# Changing an antibody Fv against a phosphate-binding protein

The target is the phosphate ABC transporter substrate-binding protein of Pseudoalteromonas, possibly a single domain of it: MKNFTKAIFLFSFIIPTSFAQENIWVITQKLSSEIKLSKQEVRQIYLGININLTDTITSSATTLSSSHQIRSIFNAQVIGLTESRLQSYWAHMRFSGRTKPPKEYPTINSLLKHLEATKGSIGYVPADTELPDNLIVIYPEN

The starting Fv, numbered sequentially along its heavy (H:) and light (L:) chains: VH: EVQLVQSGAEVKKPGESLKISCKGSGYTFTKYEIGWVRQMPGKGLEWMGIIDPSDSSTRYSPSFQGQVTISADKSISTAYLQWSSLKASDTAMYYCARDSGFGYTYDFWGQGTLVTVSS VL: DIQMTQSPSSLSASVGDRVTITCRASQSVIILLNWYQQKPGKAPKLLIYAADFLQSGVPSRFSGSGSGTDFTLTISSLQPEDFATYYCQQGLELPLTFGQGTKVEVK

In silico complex, binder last:
Amino acid sequence: MKNFTKAIFLFSFIIPTSFAQENIWVITQKLSSEIKLSKQEVRQIYLGININLTDTITSSATTLSSSHQIRSIFNAQVIGLTESRLQSYWAHMRFSGRTKPPKEYPTINSLLKHLEATKGSIGYVPADTELPDNLIVIYPEN
Amino acid sequence: EVQLVQSGAEVKKPGESLKISCKGSGYTFTKYEIGWVRQMPGKGLEWMGIIDPSDSSTRYSPSFQGQVTISADKSISTAYLQWSSLKASDTAMYYCARDSGFGYTYDFWGQGTLVTVSS
Amino acid sequence: DIQMTQSPSSLSASVGDRVTITCRASQSVIILLNWYQQKPGKAPKLLIYAADFLQSGVPSRFSGSGSGTDFTLTISSLQPEDFATYYCQQGLELPLTFGQGTKVEVK
């Protein structure tokens, strides 16, 4: 029992539990060269402007399903747009035929499996996530 | 026909309070945010802040934080901009504008309210 | 905060001219860049949003281009009603910021 009843009592001190979950890693498969992305480069990728990760590999964004709590945190902290503003952006871009939204995965595990299998795919997870050996953190830069 | 109709021009003295209004019609008021933009005489456009009328959450430009209050009454589809104590430097045209929700984009604008503050 | 710088501050042109106005952002705004027209005594009017999408009801002689930090508004053949001041505005992050404006005057 004692899960959120205890959290509510402890929270009377703060706030923010969410701050522990504000740390997000953006990740991709290991490549031949070390890759780090700036916040602006991550924003570009997630708004549909691909970046060459190497001479031959172009970025391909993935995201979690729209109901996933980590997606809301990522959108607010890294992209800087709310879910509703992002959905409006992608509705417009799809209607105009200019670009497609990132592919959605229902769970962190399904997203990690895709990243392991697909070079150039980009995803995000909480910073405390245990990563498979062939995935690396590319944002934050440090 | 989306419309934003602002309250009329104001002539005030320094130290007086003022609340100007922006009434939206032709759309569902609570589905769109409302921004406020200042234009000093002969100058450009300055973003002041934005409000979500559905929950009254507001965000202010650092230049205007603590200088004005933005509010809304969703029952009458109206947003407000108010000063507790006007200064002569508040003399300007003030616009409200509807944010389309595509990024931050102002797709419809009120006609403006001229506020003149002089002794 | 993202600063927006327009160039030129003013220009003189004749009806029929091609007019080009530029806007530079101090950091990338991706494609979230809007253009507004303002005539004396009137409210601003949205012309272009998201760099190059034409707002409904805006004549096709207006076009936008660019991404990242450098953006352009073009009027392909200036009409008498186009003498006005034009503003860019970044729509990526708060606080929203406008360029200082470009006044297009009759030659």

All structures here are computer models, and the binding outcomes are predicted from them rather than measured.

## Step 1: H:F102Y + L:L92P

What happens if CDR-H3 gains a hydroxyl and CDR-L3 a proline?

Prediction: The pair is computed to be unfavorable. In the starting template, H:Phe102 rests against target Ser88, Tyr89 and His92, while L:Leu92 grazes target Arg43 and Leu81. The variant cannot be placed reliably, so neither change can be singled out.

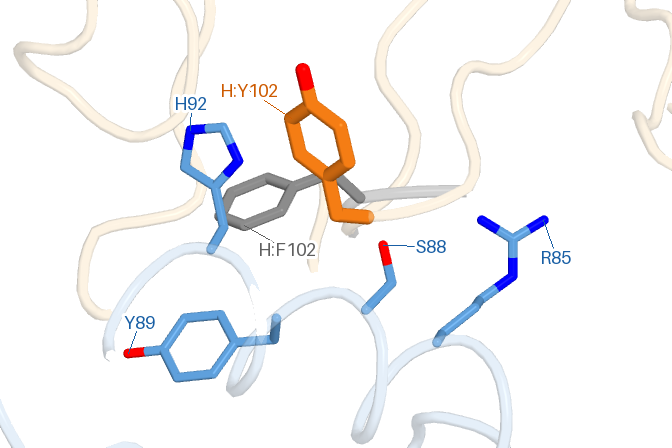
H:F102Y overlaid on the template's pose near target Ser88, Tyr89 and His92, with the old side chain gray, the new one orange and target residues blue. These views use one predicted model apiece and draw its polar contacts as dashes; a bond that most other predictions lack is treated as absent in the text.

## Step 2: H:Y104I + L:L92I

Can isoleucine serve in both CDR-H3 and CDR-L3?

Prediction: Together, these changes are computed to be unfavorable. H:Tyr104 lies against target Leu81 and Arg85, and isoleucine may lack the flat surface to cover both. However, the variant's placement is uncertain, and L:Ile92 could also contribute. The template stays.

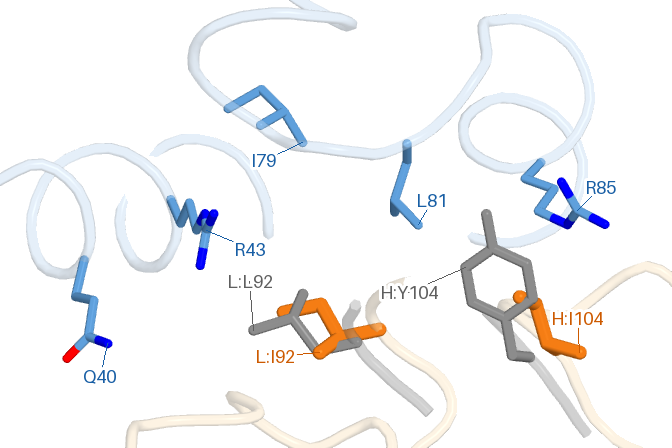
H:Y104I and L:L92I with target Arg43, Leu81 and Arg85.

## Step 3: H:G101N

What does a polar side chain do in place of this CDR-H3 glycine?

Prediction: The change is computed to be about neutral. H:Gly101 only brushes target Arg85 and Ser88, whereas asparagine leans on Arg85 and hydrogen-bonds to target Ser84. The cost of shedding water from the amide may offset these contacts. Glycine remains.

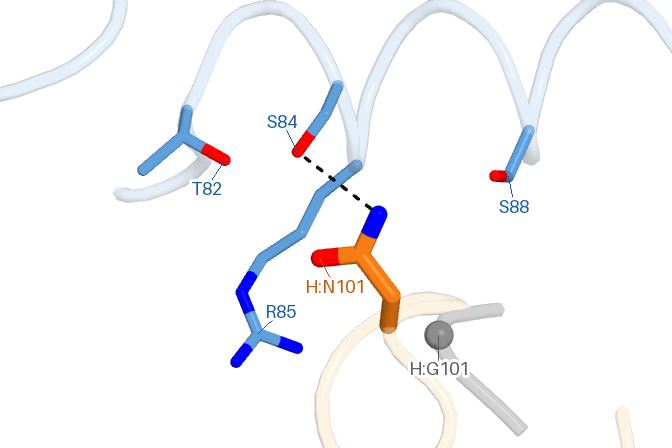
H:G101N beside target Ser84, Arg85 and Ser88.

## Step 4: L:I31R

How does a positive charge fare here in CDR-L1?

Prediction: Arginine is computed to be favorable and joins the template. Like L:Ile31, it contacts target Tyr89 and Met93, although it also brings a like charge near target Arg98. Its long side chain may fit the ring and sulfur better, but the contacts alone do not explain the gain.

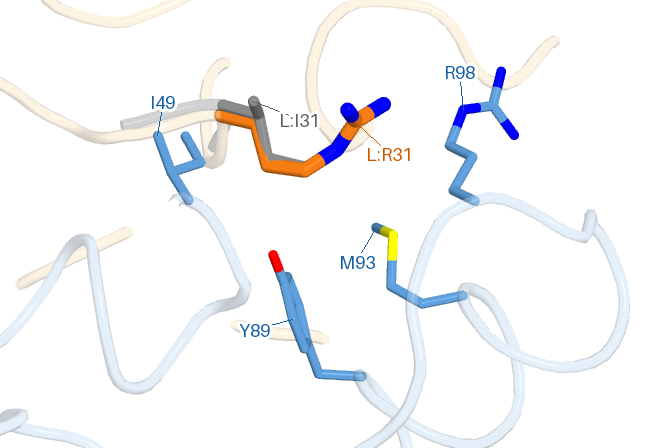
L:I31R among target Tyr89, Met93 and Arg98.

## Step 5: L:I30L

Are two isomers interchangeable at the neighboring position?

Prediction: The swap is computed to be unfavorable, so isoleucine stays. L:Ile30 nestles among target Arg43, Gln44, Leu47 and Ile49. Leucine keeps the last three but loses Arg43, and L:Arg31 loses target Tyr89 and Met93. Moving the branch point apparently disturbs the neighbor's fit too.

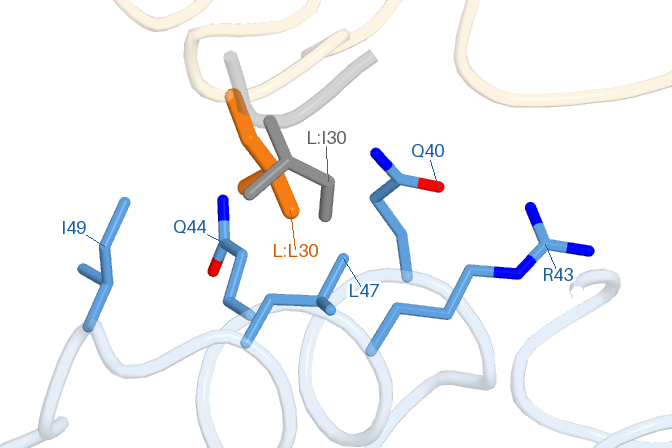
L:I30L with target Arg43, Gln44, Leu47 and Ile49.

## Step 6: H:Y104K

What if lysine replaces this CDR-H3 ring?

Prediction: This is computed to be strongly unfavorable and is dropped. The model finds no dependable arrangement for the complex. Lysine plausibly sacrifices the ring's contact with target Leu81 and Arg85 while setting a positive charge beside that arginine.

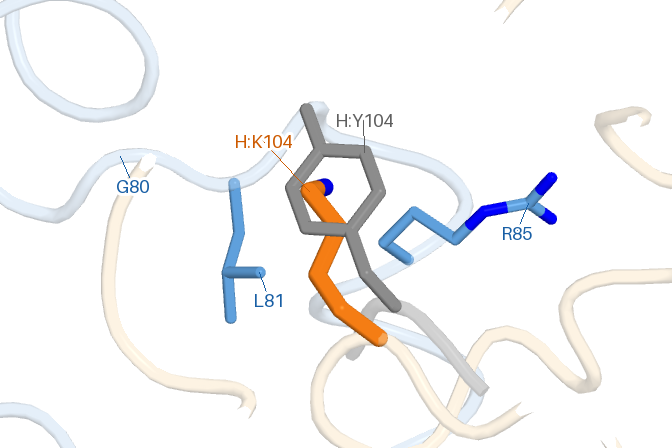
H:Y104K near target Leu81 and Arg85.

## Step 7: H:G101H

How does histidine compare with glycine in CDR-H3?

Prediction: The change is computed to be favorable, and the template adopts it. H:His101 turns a glancing touch on target Arg85 into close contact. Asparagine also reaches Arg85 without a gain, so the broader, aromatic surface may be what matters.

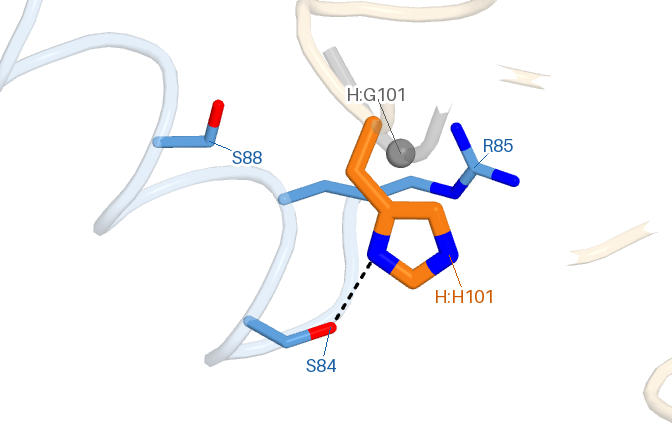
H:G101H alongside target Ser84, Arg85 and Ser88.

## Step 8: H:F102V

What follows from shrinking the next CDR-H3 side chain?

Prediction: Valine is computed to be favorable and is carried forward. In the current template, H:Phe102 contacts target Tyr89 and His92. Valine keeps both and adds target Ser88, suggesting that a compact group sits more snugly against this helix.

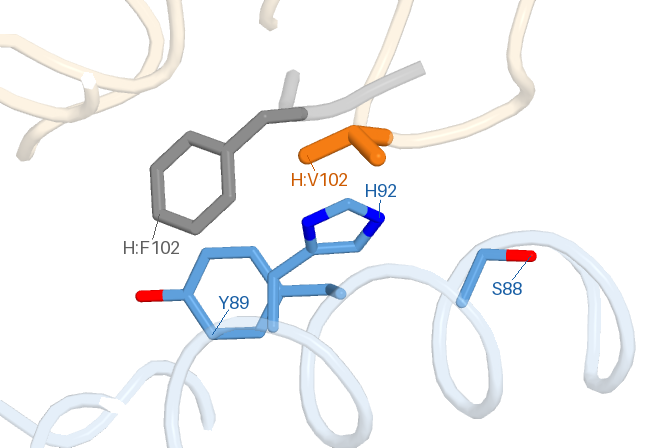
H:F102V against target Ser88, Tyr89 and His92.

## Step 9: L:R31I

With CDR-H3 altered, what does restoring the original CDR-L1 isoleucine do?

Prediction: The reversal is computed to be strongly unfavorable. Isoleucine still meets target Tyr89 and Met93, and the like charge near target Arg98 disappears, so the contacts offer no explanation. Arginine, now preferred in two backgrounds, stays.

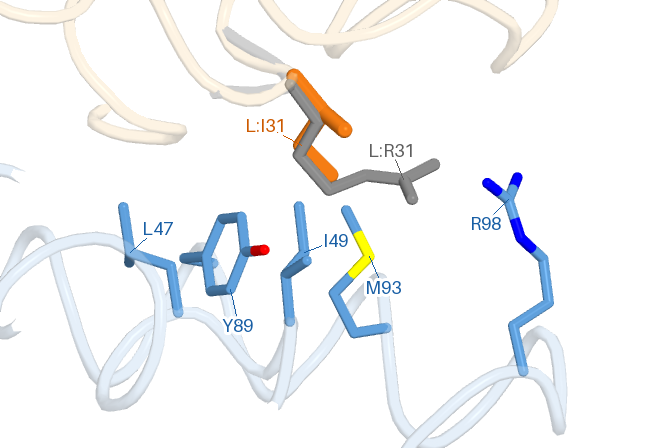
L:R31I with target Tyr89, Met93 and Arg98.

## Step 10: L:Y49R

Can arginine stand in for a framework tyrosine?

Prediction: Here arginine is computed to be strongly unfavorable, and tyrosine is retained. L:Tyr49 both hydrogen-bonds to target His92 and presses against it, while arginine keeps only the bond. The Fv shifts: H:His101 loses target Arg85 and the hydrogen bond it makes to Ser84 in this template, and H:Val102 loses Ser88. The ring seems to steady the whole interface.

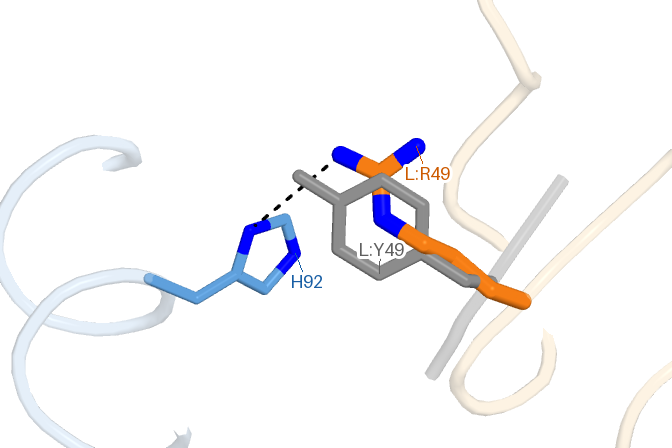
L:Y49R next to target His92.

## Step 11: H:Y104F

Does this CDR-H3 tyrosine need its hydroxyl?

Prediction: Removing it is computed to make little difference. Phenylalanine covers target Leu81 and Arg85 just as tyrosine does. Alongside the lysine result, this suggests that the ring is the useful part. The template keeps tyrosine.

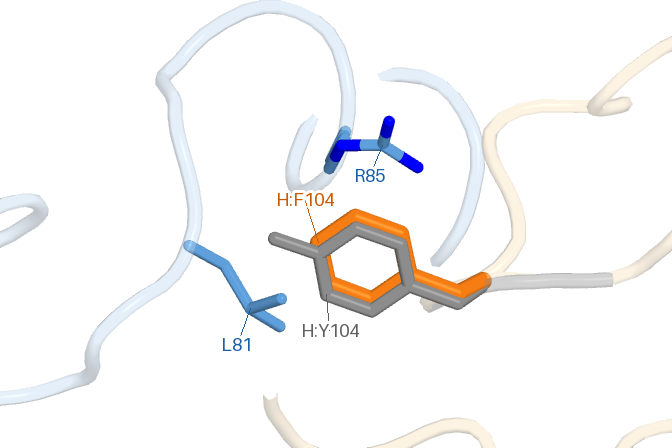
H:Y104F beside target Leu81 and Arg85.

## Step 12: L:F53E

What does a negative charge in CDR-L2 do near target Arg98?

Prediction: Glutamate is computed to be unfavorable and is not kept. L:Phe53 lies across target His92, Met93, Ser96 and Arg98. Glutamate only skims the first three and forms no salt bridge with Arg98. L:Arg31 gains contact with target Ile49, but L:Tyr49 loses its hydrogen bond to His92. An unpaired charge probably suits this patch poorly.

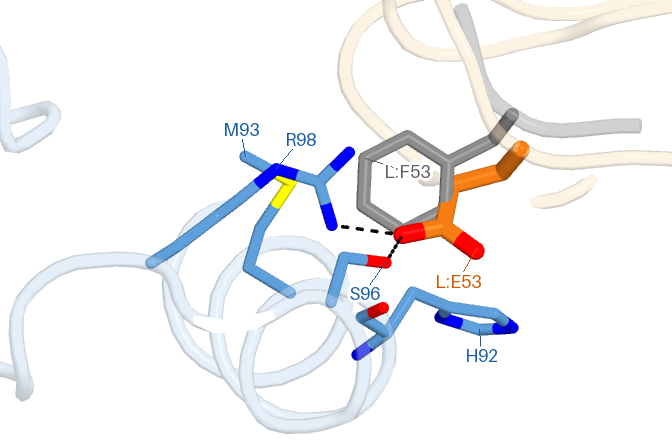
L:F53E near target His92, Met93, Ser96 and Arg98.

## Step 13: H:I50N + L:F53L

How do asparagine in CDR-H2 and leucine in CDR-L2 fare together?

Prediction: The combination is computed to be favorable, and both enter the template. H:Asn50, like isoleucine, makes only marginal contact with target Arg85. L:Leu53 retains just His92 of phenylalanine's four target partners, though unlike glutamate it stays nonpolar. The contacts do not account for the gain, and neither change can be credited alone.

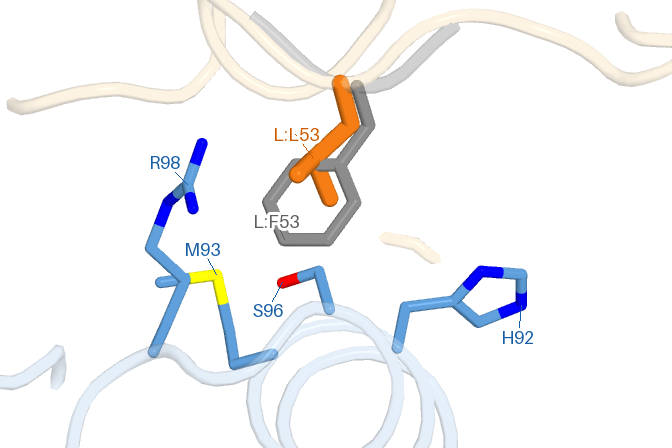
L:F53L with target His92, Met93, Ser96 and Arg98.

## Step 14: H:D99Y + H:Y104D

What if an acid and a ring trade places within CDR-H3?

Prediction: The exchange is computed to be strongly unfavorable, leaving the template unchanged. It removes both the salt bridge from H:Asp99 to target Arg85 and the ring of H:Tyr104 from Leu81 and Arg85. No trustworthy placement emerges. These roles probably depend on position, though the two effects cannot be separated.

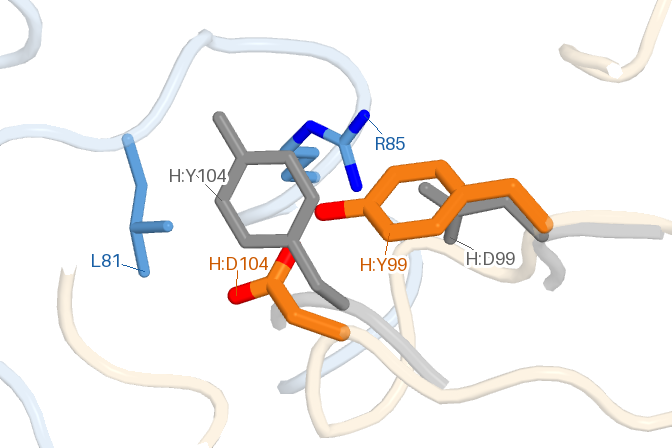
H:D99Y + H:Y104D overlaid on the template's pose near target Leu81 and Arg85.

## The resulting design

The best design is the template from step 13, carrying H:I50N + H:G101H + H:F102V + L:I31R + L:F53L. Its interface is modeled with confidence, and it is predicted to bind far better than the starting Fv.

Its sequence: VH: EVQLVQSGAEVKKPGESLKISCKGSGYTFTKYEIGWVRQMPGKGLEWMGNIDPSDSSTRYSPSFQGQVTISADKSISTAYLQWSSLKASDTAMYYCARDSHVGYTYDFWGQGTLVTVSS VL: DIQMTQSPSSLSASVGDRVTITCRASQSVIRLLNWYQQKPGKAPKLLIYAADLLQSGVPSRFSGSGSGTDFTLTISSLQPEDFATYYCQQGLELPLTFGQGTKVEVK

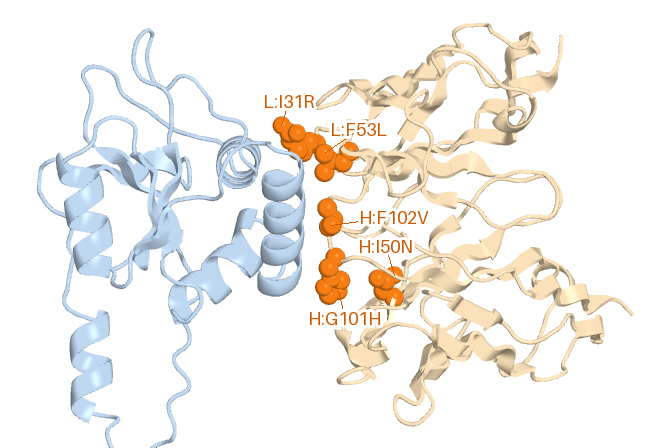
The whole final complex, with the target pale blue, the binder pale orange and side chains that differ from the start as orange spheres.

## What does this target want from a binder?

The predictions favor surrounding target Arg85 with acids and rings. H:Glu33 and H:Asp99 form salt bridges to it, and the H:Gly103 backbone adds a hydrogen bond. H:His101 lies against it while bonding to target Ser84, and tyrosine or phenylalanine at H:104 covers it along with target Leu81.

Along target Ser88, Tyr89, His92 and Met93, they favor compact H:Val102, long L:Arg31 and aromatic L:Tyr49, with L:Leu32 and L:Leu53 adding nonpolar contact. Branched L:Ile30 suits target Arg43, Gln44 and Leu47. Two more salt bridges, neither tested by a change, join L:Glu93 to target Arg43 and L:Asp52 to target Arg98.

The predictions argue against lysine at H:104, arginine at L:49, glutamate at L:53, leucine at L:30 and isoleucine at L:31. The paired changes in steps 1, 2 and 14 are also disfavored, though only the pairs as a whole can be judged.